# Fitting a minibinder to an ESAT-6-like protein

A tryptophan partway along one helix is the landmark of this site on the ESAT-6-like protein from Glycomyces. Our binder is a 79-residue miniprotein that lays two helices along the target.

Target sequence: MSSGQIKLDYATMEESSQRIHTDAQSINDALADLASKLDALEWEDAAAEAYQAQRTEWDQSLAKLNELLVQIGTAVDNAKIRYQEVEAANRARFM

Starting binder: SVKEVREKFREFVRRVKSIISLAEIVIRDAREEGEREEAEELKELLEELIETFEKAIRIVVRFLEEAGSTREELEEILQ

All structures and binding outcomes here are computed, not measured. Each design mutates the template, meaning the best binder so far, and mutations always name binder residues.

## The first helix and the hydrophobic core

Does E4->Y give better affinity than the template has?

Result: No, predicted affinity is poorer. On the first helix, E4 rests against target K37, while the variant cannot be placed reliably. Losing a negative charge beside that lysine may be the cost.

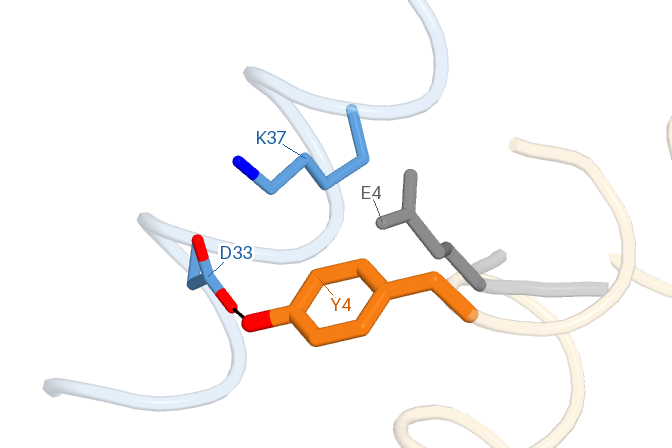
E4->Y near target D33 and K37, with the old side chain gray, the new one orange and target residues blue. The close-ups each come from a single predicted structure, whose polar contacts are dashed; the description keeps to bonds found in a majority of the models.

What happens to binding with V26->P/L49->A/K55->E?

Result: It is predicted to fall sharply. In the template, V26 meets target V76, L49 nestles among target L65, L68, L69 and I72, and K55 forms a salt bridge with target E57. The variant's placement is uncertain. Proline could distort the first helix, while the second could suffer a cavity and charge repulsion, but these effects cannot be separated.

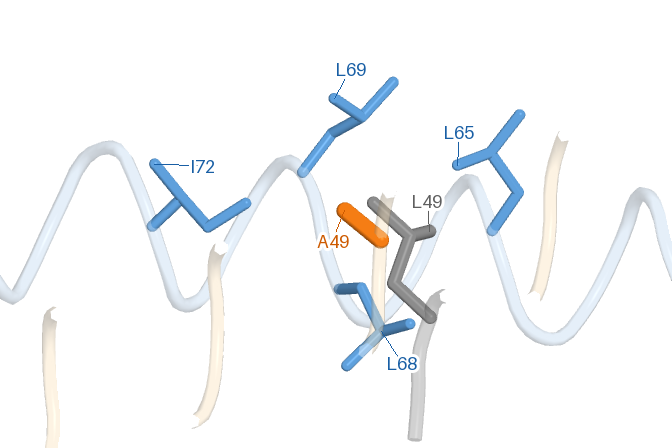
L49->A among target L65, L68, L69 and I72.

Does R15->V improve binding, or is it a liability?

Result: It's a predicted liability. R15, midway along the first helix, forms a salt bridge with target D23 and lies against S26 and I27. Valine lacks both charge and reach, which may explain why no dependable complex emerges.

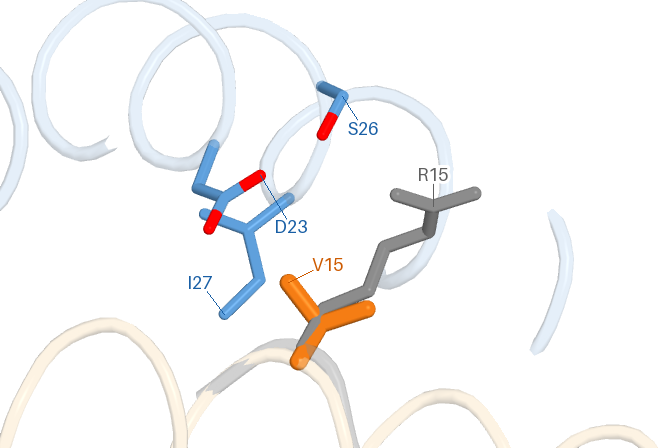
R15->V beside target D23, S26 and I27.

Quick check on V5->A: gain, loss, or wash?

Result: A predicted gain, and this becomes the template. Early in the first helix, valine touches target K37, L38 and L41; alanine keeps only L38. Binder V2 now reaches target L41, and binder F9 and V60 reach target L34, although binder K8 and A56 lose target K37 and W58, respectively. A smaller side chain seems to let the helices settle differently.

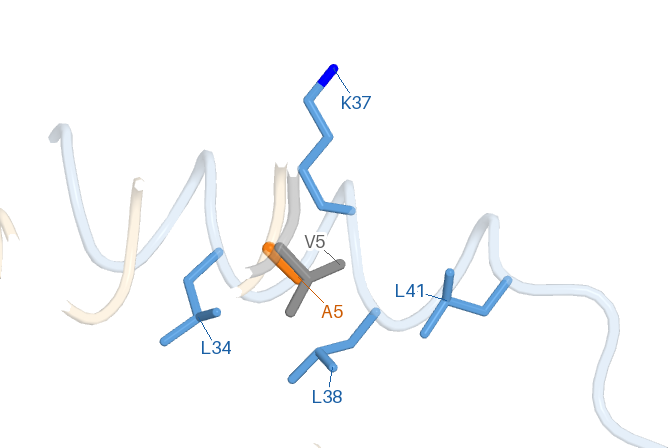
V5->A near target L34, K37, L38 and L41.

Does V2->W raise affinity over the template?

Result: No, computed affinity is far poorer. V2, at the binder's tip, touches L41 in a target loop. Tryptophan yields no trustworthy arrangement, perhaps because its rings are too bulky here.

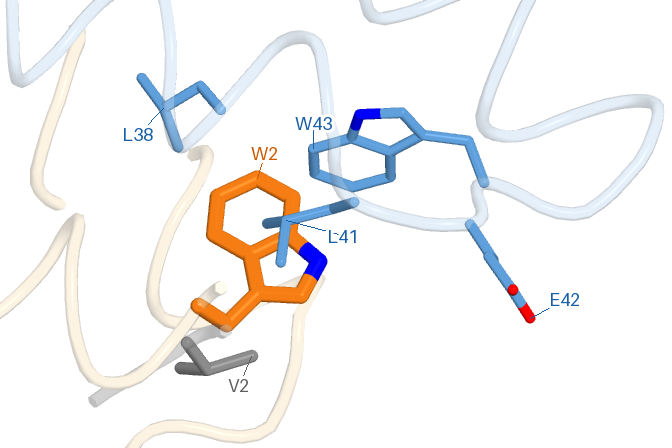
V2->W, overlaid on the template's pose, near target L38, L41, E42 and W43.

## The loop and the second helix

What happens to binding with E35->Y?

Result: It is expected to stay put. In the binder's loop, E35 touches target R82 and hydrogen-bonds to the backbone of Y83. Tyrosine lies against target R82, Y83 and V86, so added packing may offset the lost bond.

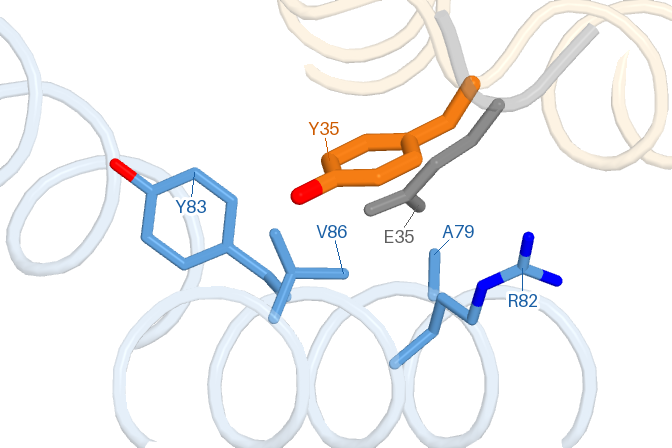
E35->Y beside target R82, Y83 and V86.

Does L45->Y help binding, or is it a liability?

Result: It's a modelled liability. On the second helix, L45 contacts target Q71 and I72. Tyrosine keeps both and adds A75, so the contacts alone don't explain the decline.

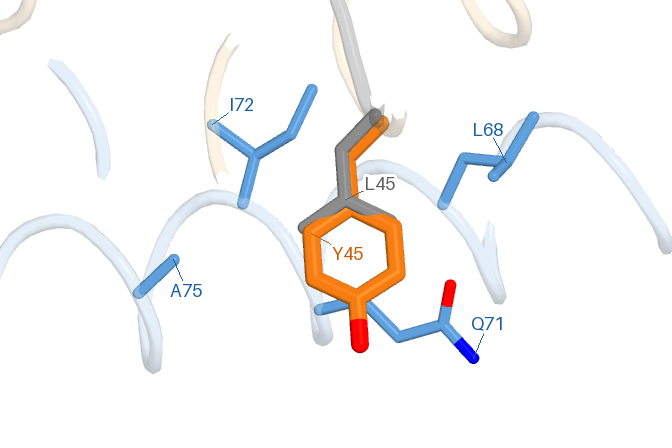
L45->Y near target Q71, I72 and A75.

Is E48->D a gain, loss, or wash?

Result: A predicted wash. Both acids reach from the second helix to target L68, suggesting that this small difference in length matters little.

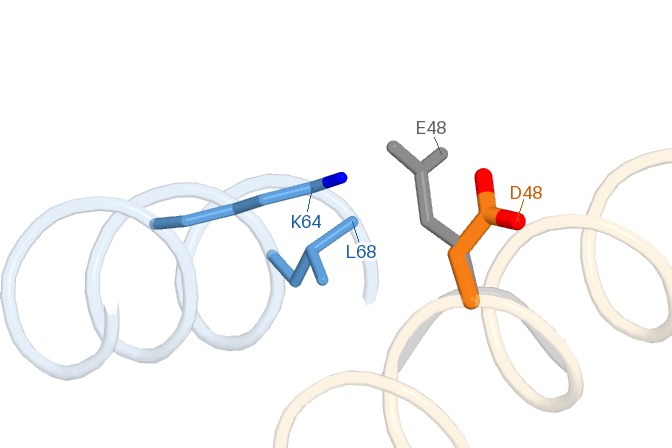
E48->D beside target K64 and L68.

Does L49->Q give better affinity than the template?

Result: No, predicted affinity is much poorer. L49 fills the cluster of target L65, L68, L69 and I72, and glutamine leaves the binding mode unresolved. Burying a polar amide among these hydrocarbon side chains is probably costly.

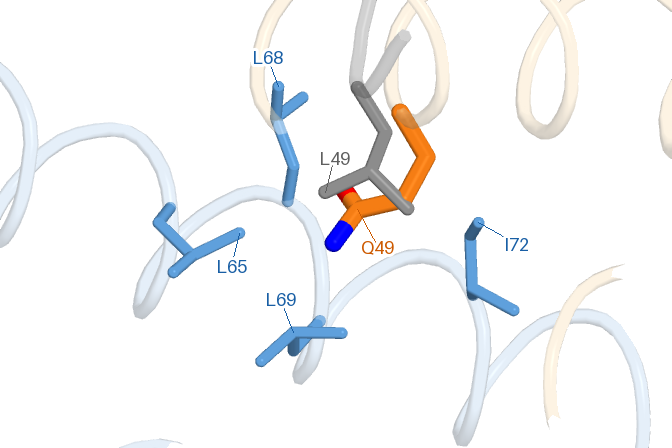
L49->Q among target L65, L68, L69 and I72.

What happens to binding with L45->A?

Result: It drops steeply in the prediction, with no reliable placement. Alanine is probably too short to replace leucine against target Q71 and I72. Since tyrosine also fares worse, this position appears to prefer a medium-sized hydrophobic residue.

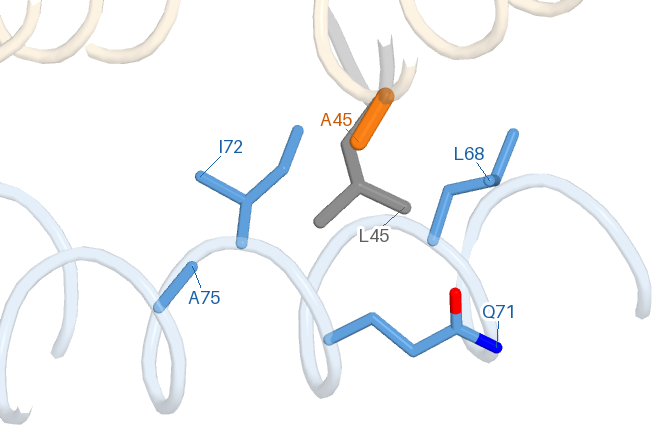
L45->A, overlaid on the template's pose, near target Q71 and I72.

## Along the first helix

Does V16->W improve binding, or is it a liability?

Result: It's a predicted liability. V16 sits against target I27, whereas tryptophan only grazes I27 and L65. Binder R15 also loses its packing with target D23, and binder R62 its hydrogen bond to target Q54. The large ring may nudge the helices apart.

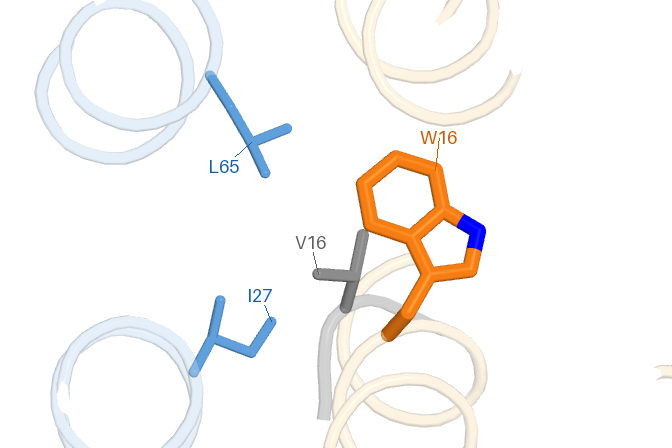
V16->W near target I27 and L65.

Quick check on A5->G: gain, loss, or wash?

Result: A large computed loss. A5 touches target L38, and the glycine variant finds no convincing fit. Glycine removes the methyl group and tends to loosen helices, so alanine may strike the balance between too little side chain and too much.

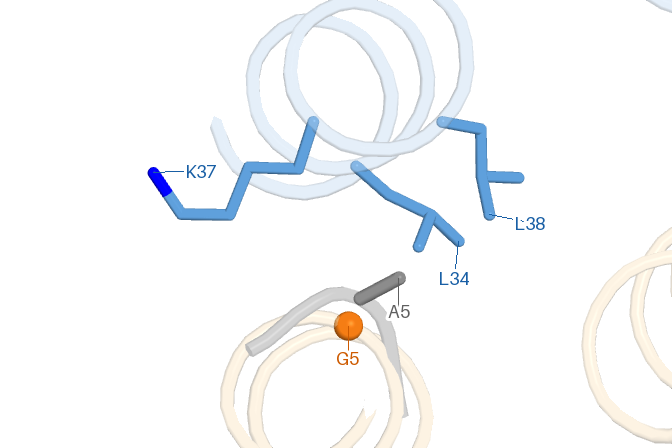
A5->G near target L34, K37 and L38.

Does I19->V give better affinity than the template?

Result: Yes, predicted affinity improves, and the mutation is kept. I19 contacts target D23, A24 and L69. Valine gives up A24, and binder R15 loses its packing with target D23. These losses offer no clear explanation for the gain.

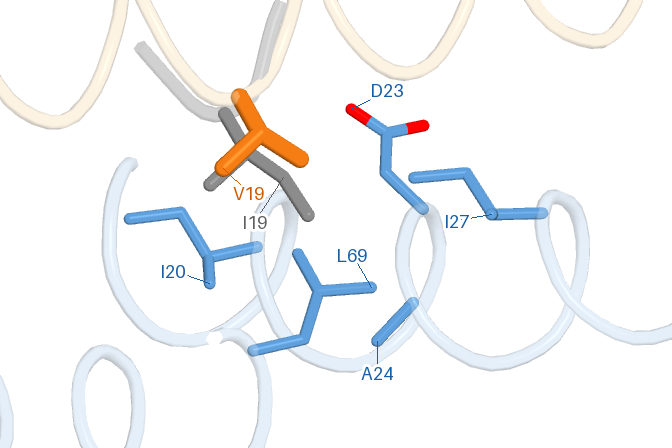
I19->V near target D23, A24 and L69.

## Around the target's W58

What happens to binding with F63->Y?

Result: It is predicted to hold steady. Late in the second helix, F63 meets target L38, Y51, Q54 and W58. Tyrosine loses W58 but hydrogen-bonds to the backbone of target Y51 and R55, apparently an even trade.

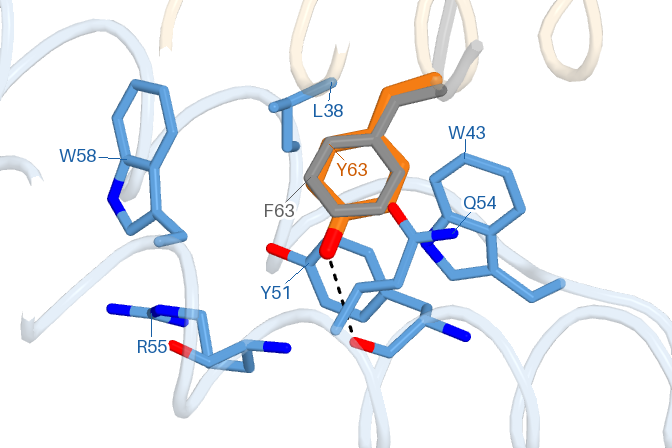
F63->Y among target L38, Y51, Q54, R55 and W58.

Does A56->V improve binding, or is it a liability?

Result: Neither; it's modelled as neutral. On the second helix, A56 only brushes target W58, S61 and L62. Valine engages S61 and L62, and binder V26 picks up target M13, without evident benefit.

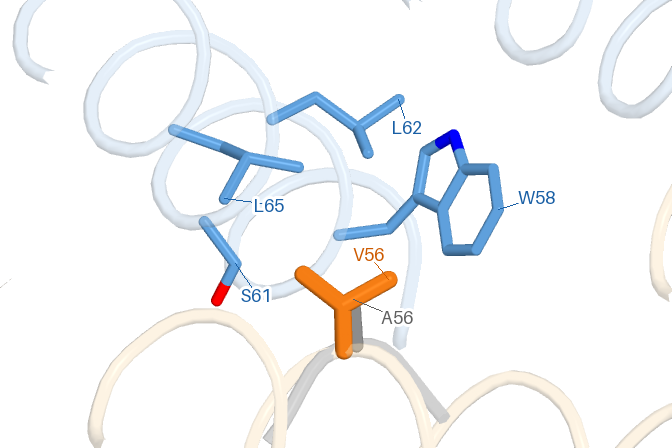
A56->V near target W58, S61 and L62.

## The flanks of the interface

Is E4->Y/E33->F/L64->S a gain, loss, or wash?

Result: A large predicted loss. Y4 still touches target K37 but trades that salt bridge for a hydrogen bond to target D33. F33, ending the first helix, meets target D9 and Y83 and removes a like-charge pairing with D9. S64, on the second helix, loses leucine's faint contact with target L38. Binder V2, A5 and K8 also lose packing. E4->Y is unfavorable alone on an earlier template, but each mutation's share here is unknown.

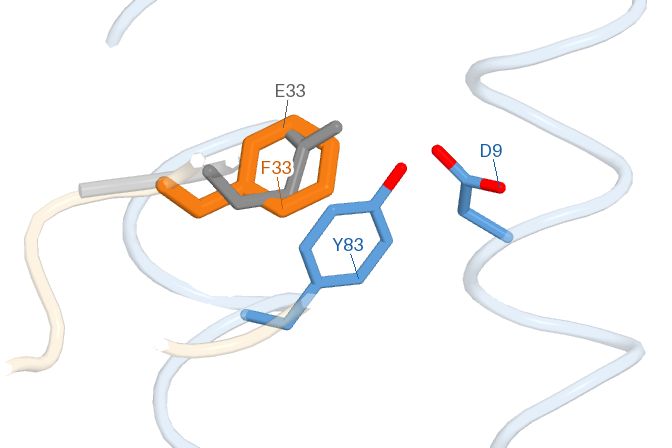
E33->F beside target D9 and Y83.

Does E35->L raise affinity over the template?

Result: Yes, computed affinity is better, and this becomes the template. Leucine keeps the loop against target R82 and Y83 without glutamate's backbone hydrogen bond. Binder E33 also nears the like-charged target E87, and binder T52 loses target S61, so the contacts don't explain the gain. Given tyrosine's neutral outcome, leucine's shape may matter.

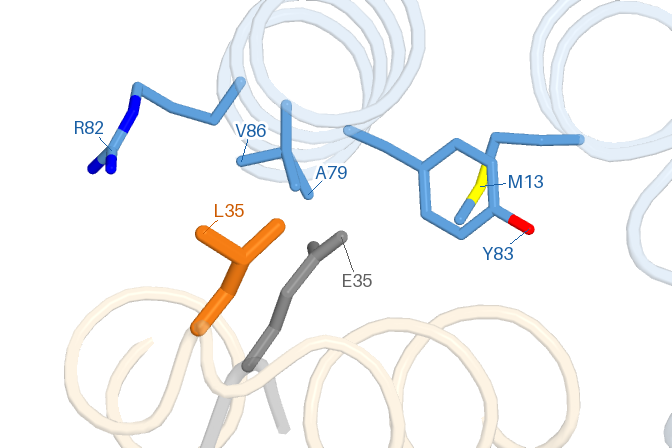
E35->L near target R82, Y83 and V86.

What happens to binding with D29->I/E41->R/V60->T?

Result: It is predicted to rise, and all three mutations carry forward. Late in the first helix, D29 hardly engages the target, whereas isoleucine fits against target D9, T12, M13 and Y83. On the second helix, R41 replaces a glancing contact with target A75 by a hydrogen bond to Q71. T60 swaps packing against target L34 and W58 for a hydrogen bond to W58. Any of these could contribute.

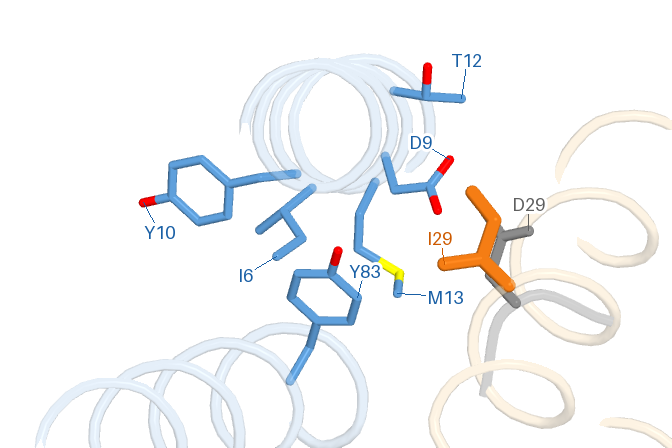
D29->I among target D9, T12, M13 and Y83.

Does L22->Q improve binding, or is it a liability?

Result: Neither; the prediction is neutral, and the template stands. Both side chains reach from the first helix to target S16, R19 and I20. Glutamine adds a hydrogen bond to S16, while binder L42 loses target I72. This partly polar patch seems to accept either chemistry.

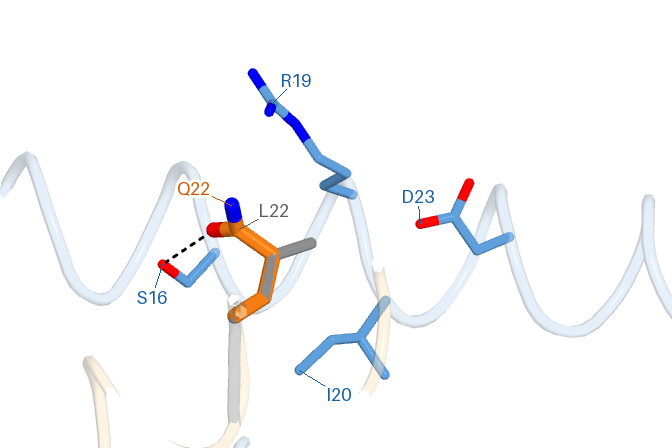
L22->Q beside target S16, R19 and I20.

## The whole interface

The best design carries V5->A/I19->V/D29->I/E35->L/E41->R/V60->T. It is predicted to bind far better than the start, with a confidently modelled interface.

Final binder: SVKEAREKFREFVRRVKSVISLAEIVIRIAREEGLREEAERLKELLEELIETFEKAIRITVRFLEEAGSTREELEEILQ

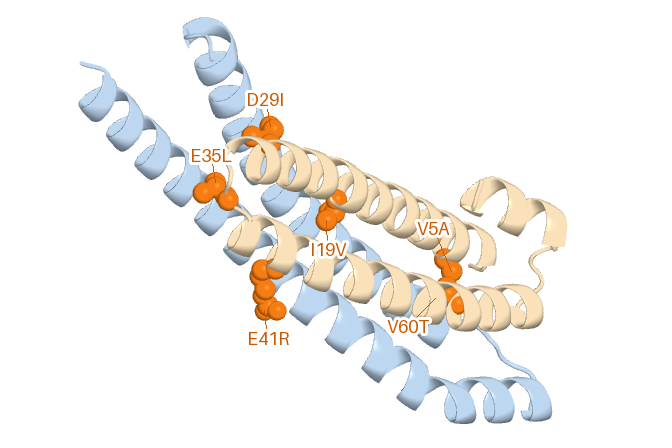
The final complex, with the target pale blue, the binder pale orange and side chains that differ from the start as orange spheres.

What does this target want? The predictions favor a hydrophobic center, with binder L45 and L49 against the target helix bearing I72. They favor modest side chains on the first helix: valine at 2, 16 and 19, and alanine at 5. Around these, they favor complementary charges, with binder E4 facing target K37 and binder R15 facing target D23. Leucine suits loop position 35, and binder I29, R41 and T60 are favored as a set. Binder positions 22, 48, 56 and 63 tolerate the alternatives tried.

The predictions argue against tryptophan at binder position 2 or 16, glycine at 5, uncharged replacements at 4 or 15, a much larger or smaller residue at 45, and a polar side chain at 49.